Editing a nanobody against a bacterial DUF985 domain-containing protein

A protein surface rich in polar groups is already well served by water, so a binder must replace the hydrogen bonds it displaces while burying what nonpolar surface it can. This site on a bacterial DUF985 domain-containing protein poses that problem across strands, loops and a short helical stretch, where glutamines, threonines and serines mix with charged and hydrophobic side chains.

The target sequence is: MGQPQTAEGWISALDLQPHPEGGFYREIYRADGMVTAGDRQRSASTAIYYLLRAGERSRLHRLKSDELWHFYAGQPLTVHQLIPEQGYQTLTIGADLSQGQQLCGAVPAGVWFGATVAAETGFSLVGCTVAPGFSFEDFEMAEAEVLLQLFPRSRSLIEQLT

The starting nanobody is: QVQLQESGGGLVQPGGSLRLSCAASGFKLSLFIMSWVRQAPGEGREWVSDIQNFPDDKFYADSVKGRFTIARDNVKNTLYLLMDSLKSDDTAVYYCARSQNSDFAENGTADHWGQGTQVTVSS

Computed backbone of the complex, before any changes:
């Protein structure tokens, strides 16, 4: 059989599950080694598959670790970032370097971020690496009222991604 | 291959109006932050306006607020700048840009630029 051609095919083939932020994911790696992150112990690194369909969104959230986004297949994906004192910035994760896409991009710890597919149809399949490794204890979904005070010029983005 | 082509510039009297157009190809305008930036002779570039990729939030420099309107036609894949109550200070080359940031002038970068269109406001 050939490679999946649809989001639903990939979701089935990779056994992806819904993510609280939106989209579909599965953890594919968790390092046995542990590191100290502040007052907590965390795996040295974790990685997931992550899939987002056109029209779906990864809602605004932040982590206490850096998260790298790696392009695998489908349409390019825009990572939307709300960065204190710098405002709104985007990264486009994809394979077409001539259009300013990046095969790999990083979201630093503490930045508020979400994502959409940068196309009207289709899906994006990416990998996400978190180091020190992911824990839901570090995962914070955005509250629109708080973000509106911090980023008043991004009201519509915040409302659409919360 | 991303391309941006501005048009609609020209000579106009103070108080007059112009509509600038920016035809885009190689991408969908609605998926990106789009900006108008101008450069007067001997000056640096000055951010004029942007329209955000999601949703259609619009922002304006103080110098043009209330006189200029940015708009986008997703069917034609064309960005517009409607300029009313033009002043001599508005004389500049106007560029269409695909931007990575809102408030382009503060920390923004653009990954693609048009060739520019000249607007001259002279009595």
């Amino acid at each position: 059989m050939g490679q999946p051609q649809t989001a639903e095919g990939w979701i089935s083939a990779l056994d992806l599950q819904p993510h609280p932020e939106g989209g579909f994911y599965r953890e594919i790696y968790r390092a046995d080694g542990m590191v100290t992150a502040g007052d907590r112990q965390r795996s040295a690194s974790t990685a997931i598959y992550y899939l987002l369909r056109a029209g779906e969104r990864s809602r605004l959230h932040r982590l206490k670790s850096d998260e790298l986004w790696h392009f695998y297949a489908g349409q390019p994906l825009t990572v939307h970032q709300l960065i204190p004192e710098q405002g709104y910035q985007t990264l486009t994760i994809g394979a077409d370097l001539s259009q300013g896409q990046q095969l790999c991009g990083a979201v630093p710890a503490g930045v508020w971020f979400g994502a959409t597919v940068a196309a009207e149809t289709g899906f994006s399949l990416v990998g996400c690496t978190v180091a020190p490794g992911f824990s839901f204890e570090d995962f914070e979904m955005a509250e629109a009222e708080v973000l509106l005070q911090l980023f008043p010029r991004s009201r519509s983005l915040i409302e659409q991604l919360t | 291959q991303v391309q941006l082509q501005e048009s609609g510039g020209g000579l106009v009297q103070p108080g007059g109006s112009l509509r600038l157009s920016c035809a885009a190809s190689g991408f969908k305008l609605s998926l990106f932050i789009m900006s108008w930036v101008r450069q007067a002779p001997g000056e640096g570039r000055e951010w004029v306006s942007d329209i955000q990729n999601f949703p259609d939030d619009k922002f304006y420099a103080d110098s043009v607020k209330g006189r200029f309107t940015i708009a986008r036609d997703n069917v034609k894949n064309t960005l517009y700048l409607l300029m009313d109550s033009l002043k001599s200070d508005d004389t500049a080359v106007y560029y269409c840009a695909r931007s990575q940031n809102s408030d382009f002038a503060e920390n923004g970068t653009a990954d693609h630029w048009g060739q520019g269109t000249q607007v001259t406001v002279s009595s």

All structures and binding outcomes here are computed estimates, and none has been measured. Numbering runs sequentially along each chain and follows no antibody scheme.

At the start, the nanobody's first binding loop, CDR1, reaches target Gln99 and Ala118. CDR2 meets target Tyr88, Arg153 and the helix bearing Ser156, Leu157 and Gln160, while CDR3 lies against target Gln89, Thr90 and Arg153. Each mutant is built on and compared with the template, the best design so far. Edits always refer to the binder.

The first mutant combines p.Gly26Val and p.Phe54Leu, and the prediction is that the pair weakens binding. In the template, the Gly26 backbone hydrogen-bonds to target Gln99, and Phe54 rests against target Gln160. The mutant cannot be placed reliably. Valine restricts the backbone and leucine lacks a flat ring, so either could be responsible.

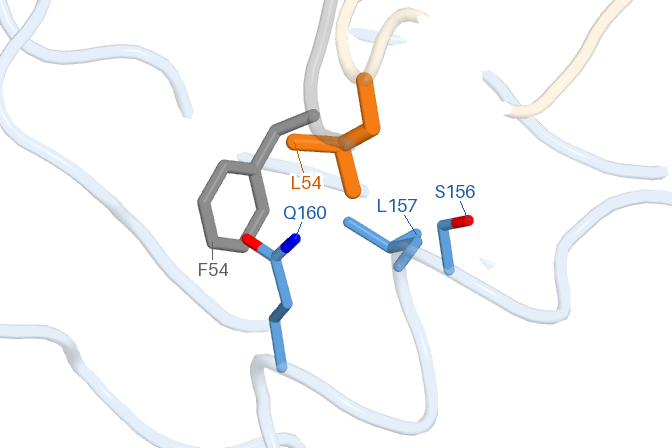
The p.Phe54Leu edit, with the old side chain gray, the new one orange, and target Ser156, Leu157 and Gln160 blue. In every panel, a dashed line is a polar contact in that particular model; the text goes by what most predictions agree on, which may be fewer bonds.

Introducing p.Lys28Thr and p.Gln52Met greatly increases predicted affinity. Lys28 in CDR1 only grazes target Glu120, whereas Thr28 hydrogen-bonds to target Gln99 through both backbone and side chain. Met52, like the glutamine before it, lies against target Tyr88, and its less polar chain may suit the ring better. Binder Leu31 loses contact with target Ala118. The credit cannot be divided, and both edits enter the template.

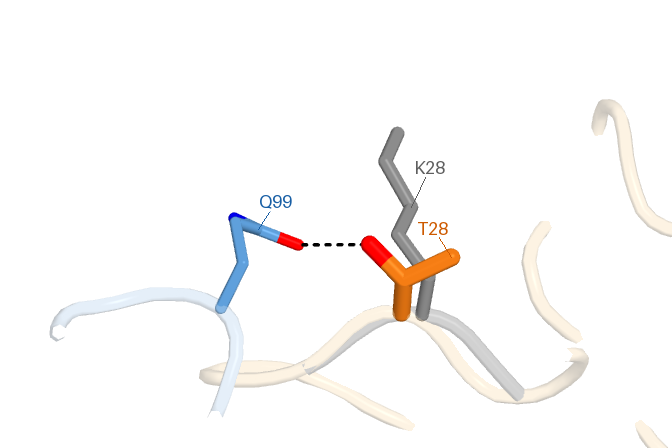
The p.Lys28Thr edit beside target Gln99, with the old binder laid onto the new pose.

With p.Thr28His and p.Phe54Asn, the binder's modelled hold loosens sharply. These edits remove the hydroxyl that bonds to target Gln99 and the ring that now nestles among target His80, Thr116, Leu157 and Gln160. Either loss could matter, and no dependable arrangement of the complex emerges.

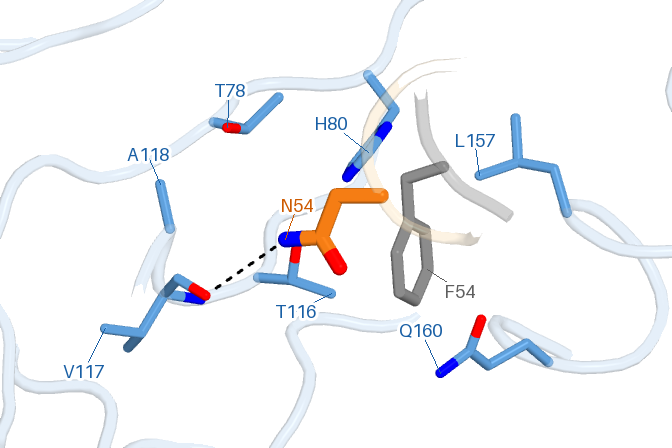
The p.Phe54Asn edit among target residues including His80, Thr116, Leu157 and Gln160.

It seems from the modelling that p.Asn53Ser is unfavorable to binding. Asn53 in CDR2 both hydrogen-bonds to and leans on target Tyr88, but serine scarcely reaches that residue or Thr90. The shorter reach probably explains the loss, which new contacts elsewhere, including a salt bridge from binder Glu106 to target Arg153, do not offset.

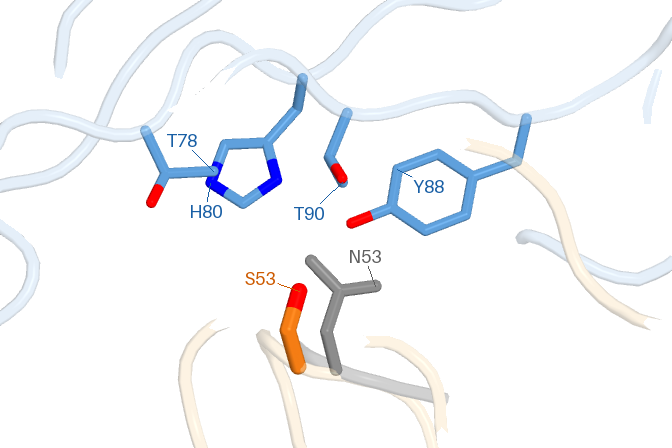
The p.Asn53Ser edit with target Thr78, His80, Tyr88 and Thr90.

The expectation for p.Asn53Gln is that it weakens binding. Glutamine keeps the amide but carries it one carbon farther out, where it bonds to target Thr90 instead of Tyr88. Binder Leu31 also regains target Ala118. Together with serine, this suggests that asparagine has the length needed to engage the tyrosine.

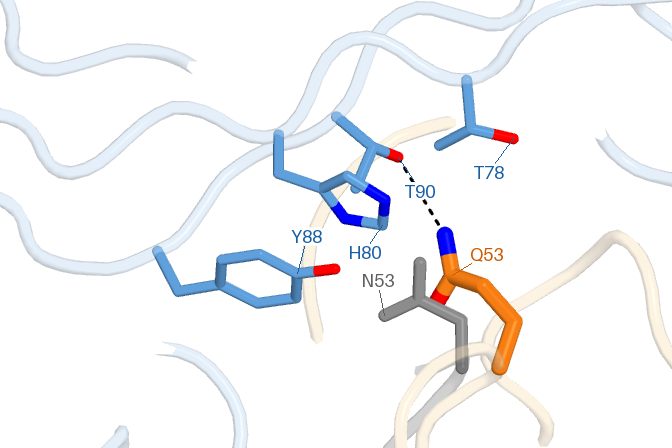
The p.Asn53Gln edit with target Thr78, His80, Tyr88 and Thr90.

Introducing p.Leu31Gln leaves predicted affinity about unchanged. This CDR1 position trades contact with target Thr92 for contact with Ala118 and a hydrogen bond to its backbone. Elsewhere, binder Ser102 gains contacts with target Tyr88 and Arg153, while binder Asp103 loses its salt bridge to that arginine. The exchanges may cancel, and the template keeps leucine.

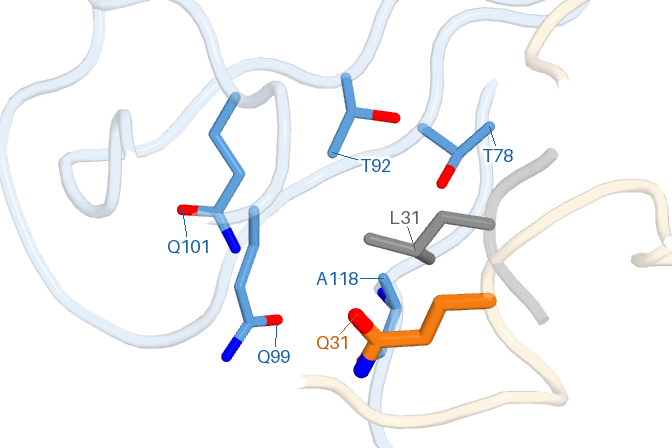
The p.Leu31Gln edit near target residues including Thr92, Gln99 and Ala118.

With p.Phe59Leu, the computed hold on the target loosens. Phe59 in CDR2 lies against target Arg153, which leucine hardly touches. Binder Asp50 also loses its salt bridge to the arginine, although binder Glu106 gains one. An aromatic face plausibly suits arginine's flat, charged end better than a branched chain does.

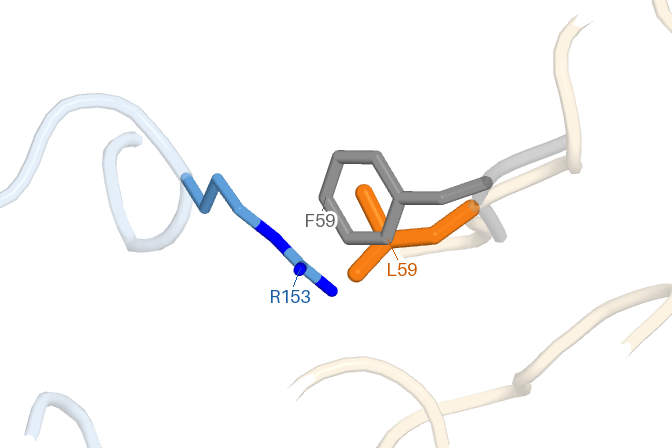
The p.Phe59Leu edit beside target Arg153.

Placed in the template, p.Phe59Asp appears strongly unfavorable to predicted binding. A negative charge beside target Arg153 might look attractive, but the mutant has no trustworthy bound position. Aspartate is short and costly to strip of water, so it probably cannot replace the ring's broad contact.

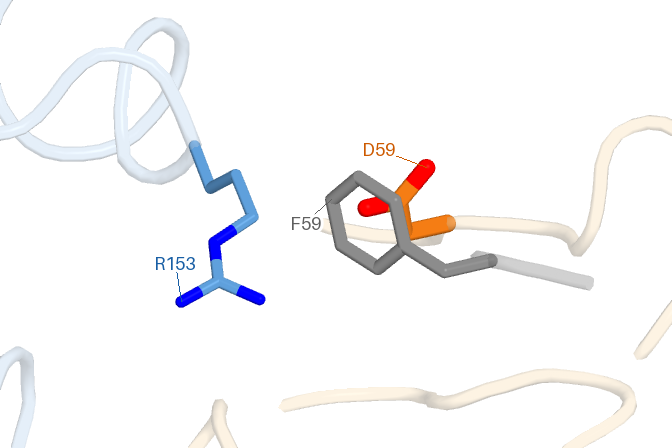
The p.Phe59Asp edit beside target Arg153.

For p.Pro55Tyr with p.Asn107His, the prediction is much weaker binding. Pro55 in CDR2 fits against target Ser156, Leu157 and Gln160, whereas tyrosine keeps only Ser156. Position 107 in CDR3 just brushes target Gln86 before and after, and binder Asn53 gains a bond to target Thr90. Lost helix contact is the likelier cause, though the edits are not separated.

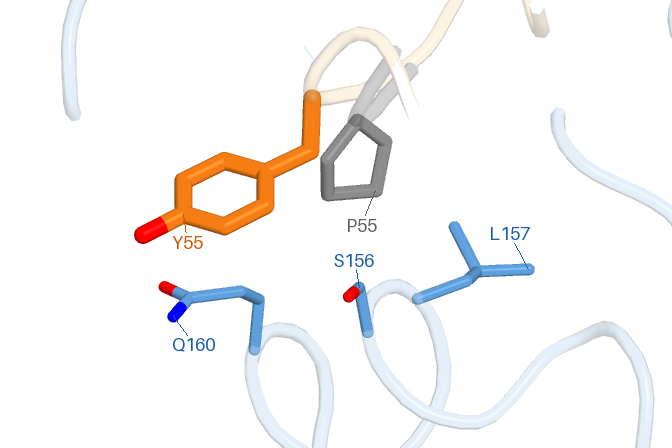
The p.Pro55Tyr edit with target Ser156, Leu157 and Gln160.

Introducing p.Ile33Val and p.Asn101Leu decreases computed affinity. In CDR1, valine keeps isoleucine's contact with target Tyr88 but offers less surface. In CDR3, Asn101 lies against target Gln89, whereas leucine meets target Gln86 and Gly87. Either the smaller side chain or the lost amide could account for the decline.

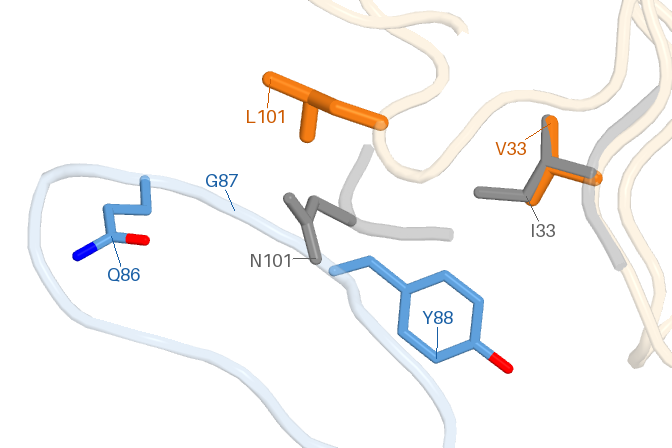
The p.Asn101Leu and p.Ile33Val edits with target Gln86, Gly87 and Tyr88, the old binder laid onto the new pose.

With p.Asn107Glu, the binder's predicted hold tightens. Asparagine only skims target Gln86, and glutamate has no stable partner on the target, so direct contacts do not explain the gain. The effect may be indirect: binder Phe32 now meets target Gly100, and binder Asn53 and Gln100 add a hydrogen bond and packing, respectively, at target Thr90. Binder Asp103 loses its salt bridge to target Arg153. The edit joins the template.

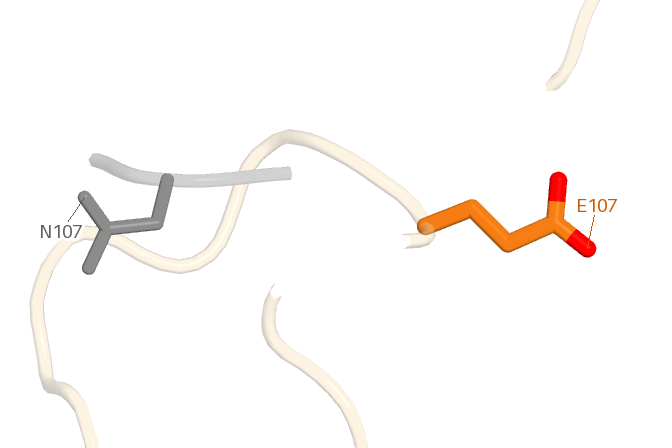
The p.Asn107Glu edit, with the old binder laid onto the new pose and no target residue close enough to draw.

It seems from the computation that p.Asn101Asp is unfavorable to binding. Both side chains rest against target Gln89, so the contacts offer no explanation. Since their shapes are similar, the added charge or the lost hydrogen-bond donor may be the cost.

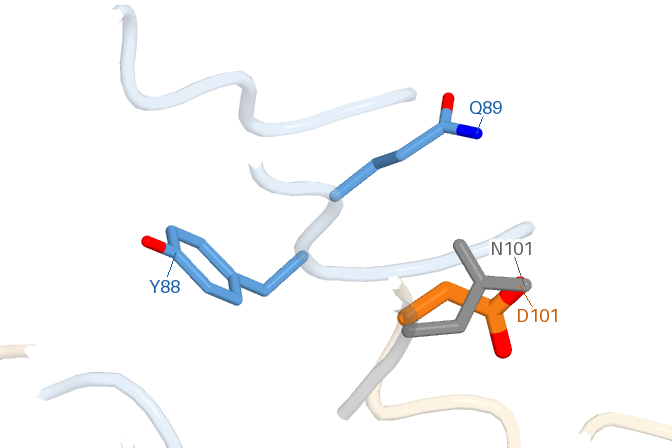
The p.Asn101Asp edit with target Tyr88 and Gln89.

The expectation for p.Phe59Tyr is that it greatly weakens binding. Tyrosine keeps the ring that meets target Arg153, yet the mutant's placement is uncertain. An aromatic ring alone is apparently not enough, perhaps because the added hydroxyl lacks room or a partner.

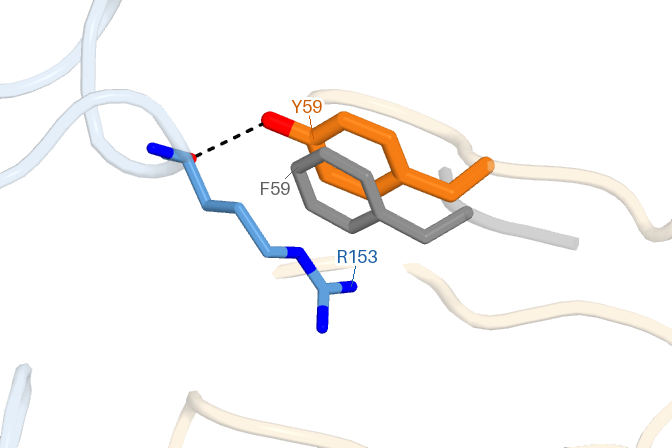
The p.Phe59Tyr edit beside target Arg153.

Introducing p.Phe59Met sharply decreases modelled affinity. A flexible nonpolar chain replaces the ring against target Arg153, and no reliable complex results. Taken with leucine, aspartate and tyrosine, this suggests a need for phenylalanine's particular shape as well as its nonpolar character.

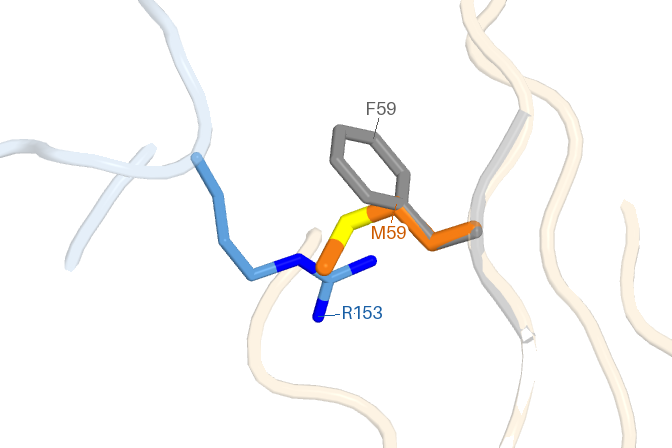
The p.Phe59Met edit beside target Arg153, with the mutant laid onto the template's pose.

With p.Thr28Gln, the predicted hold loosens greatly. Glutamine keeps the backbone hydrogen bond to target Gln99 and lies against it, but threonine's side-chain bond is gone. Binder Phe32 also leaves target Gly100, and binder Asn53 and Gln100 lose hydrogen bonds to target Thr90. The compact threonine may therefore help seat all three loops.

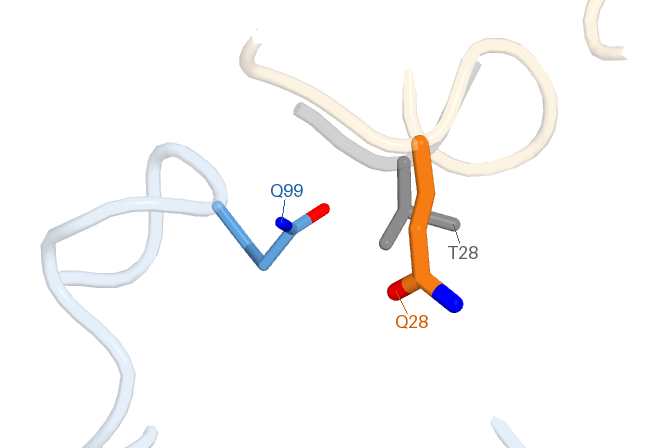
The p.Thr28Gln edit beside target Gln99.

Placed in the template, p.Pro55Ser seems strongly unfavorable to computed binding. Proline sits against target Ser156, Leu157 and Gln160, while the serine mutant cannot be positioned with confidence. Both serine and tyrosine give up a compact ring that probably braces the loop and matches the helix surface.

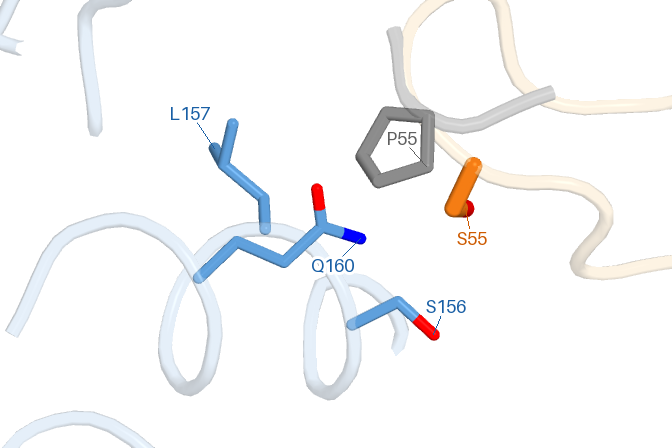
The p.Pro55Ser edit with target Ser156, Leu157 and Gln160.

For p.Ser102Glu, the prediction is stronger binding. This CDR3 residue keeps its packing on target Tyr88 and its hydrogen bonds to that residue's backbone. It gives up a backbone bond to target Arg153 and adds contact with target Gly87, while binder Gln100 gains a bond to the backbone of target Thr90. Glutamate forms no salt bridge here, so a closer fit along the strand is the likelier explanation. The edit is kept.

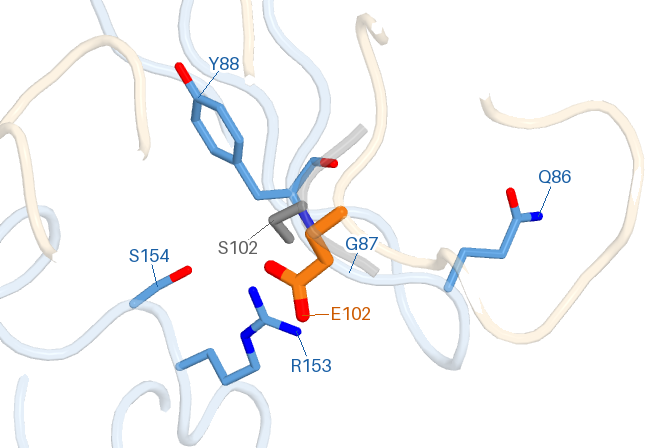
The p.Ser102Glu edit with target Gln86, Gly87, Tyr88, Arg153 and Ser154.

The best design overall carries p.Lys28Thr, p.Gln52Met, p.Ser102Glu and p.Asn107Glu. Its interface is modelled with confidence, and it is predicted to bind far better than the starting nanobody.

Its sequence is: QVQLQESGGGLVQPGGSLRLSCAASGFTLSLFIMSWVRQAPGEGREWVSDIMNFPDDKFYADSVKGRFTIARDNVKNTLYLLMDSLKSDDTAVYYCARSQNEDFAEEGTADHWGQGTQVTVSS

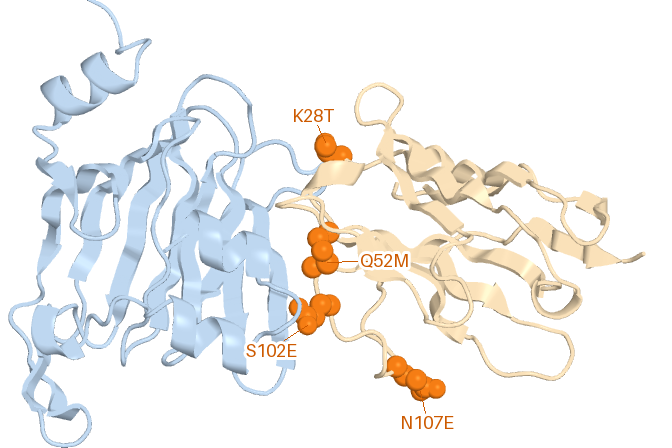
The whole final complex, with the target pale blue, the binder pale orange and side chains that differ from the start as orange spheres.

Against this target, the predictions favor closely fitted rings in CDR2: Phe59 against target Arg153, Pro55 against the helix, and probably Phe54 between helix and strands, although it changes only alongside other edits. They favor short polar side chains at binder positions 28 and 53, with threonine bonding to target Gln99 and asparagine to target Tyr88 and Thr90. Binder Ile33 and Met52 supply nonpolar contact to that tyrosine, while binder Asp50 and Asp57 pair with target Arg153 and Ser156, respectively.

In CDR3, the predictions favor Gln100, a neutral Asn101 and Glu102 running along the target strand from Gly87 to Thr90, with Glu107 apparently helping indirectly. They argue against lengthening Thr28, changing the reach of Asn53, placing a negative charge at binder position 101, or replacing Pro55 or Phe59, where even tyrosine is a poor substitute.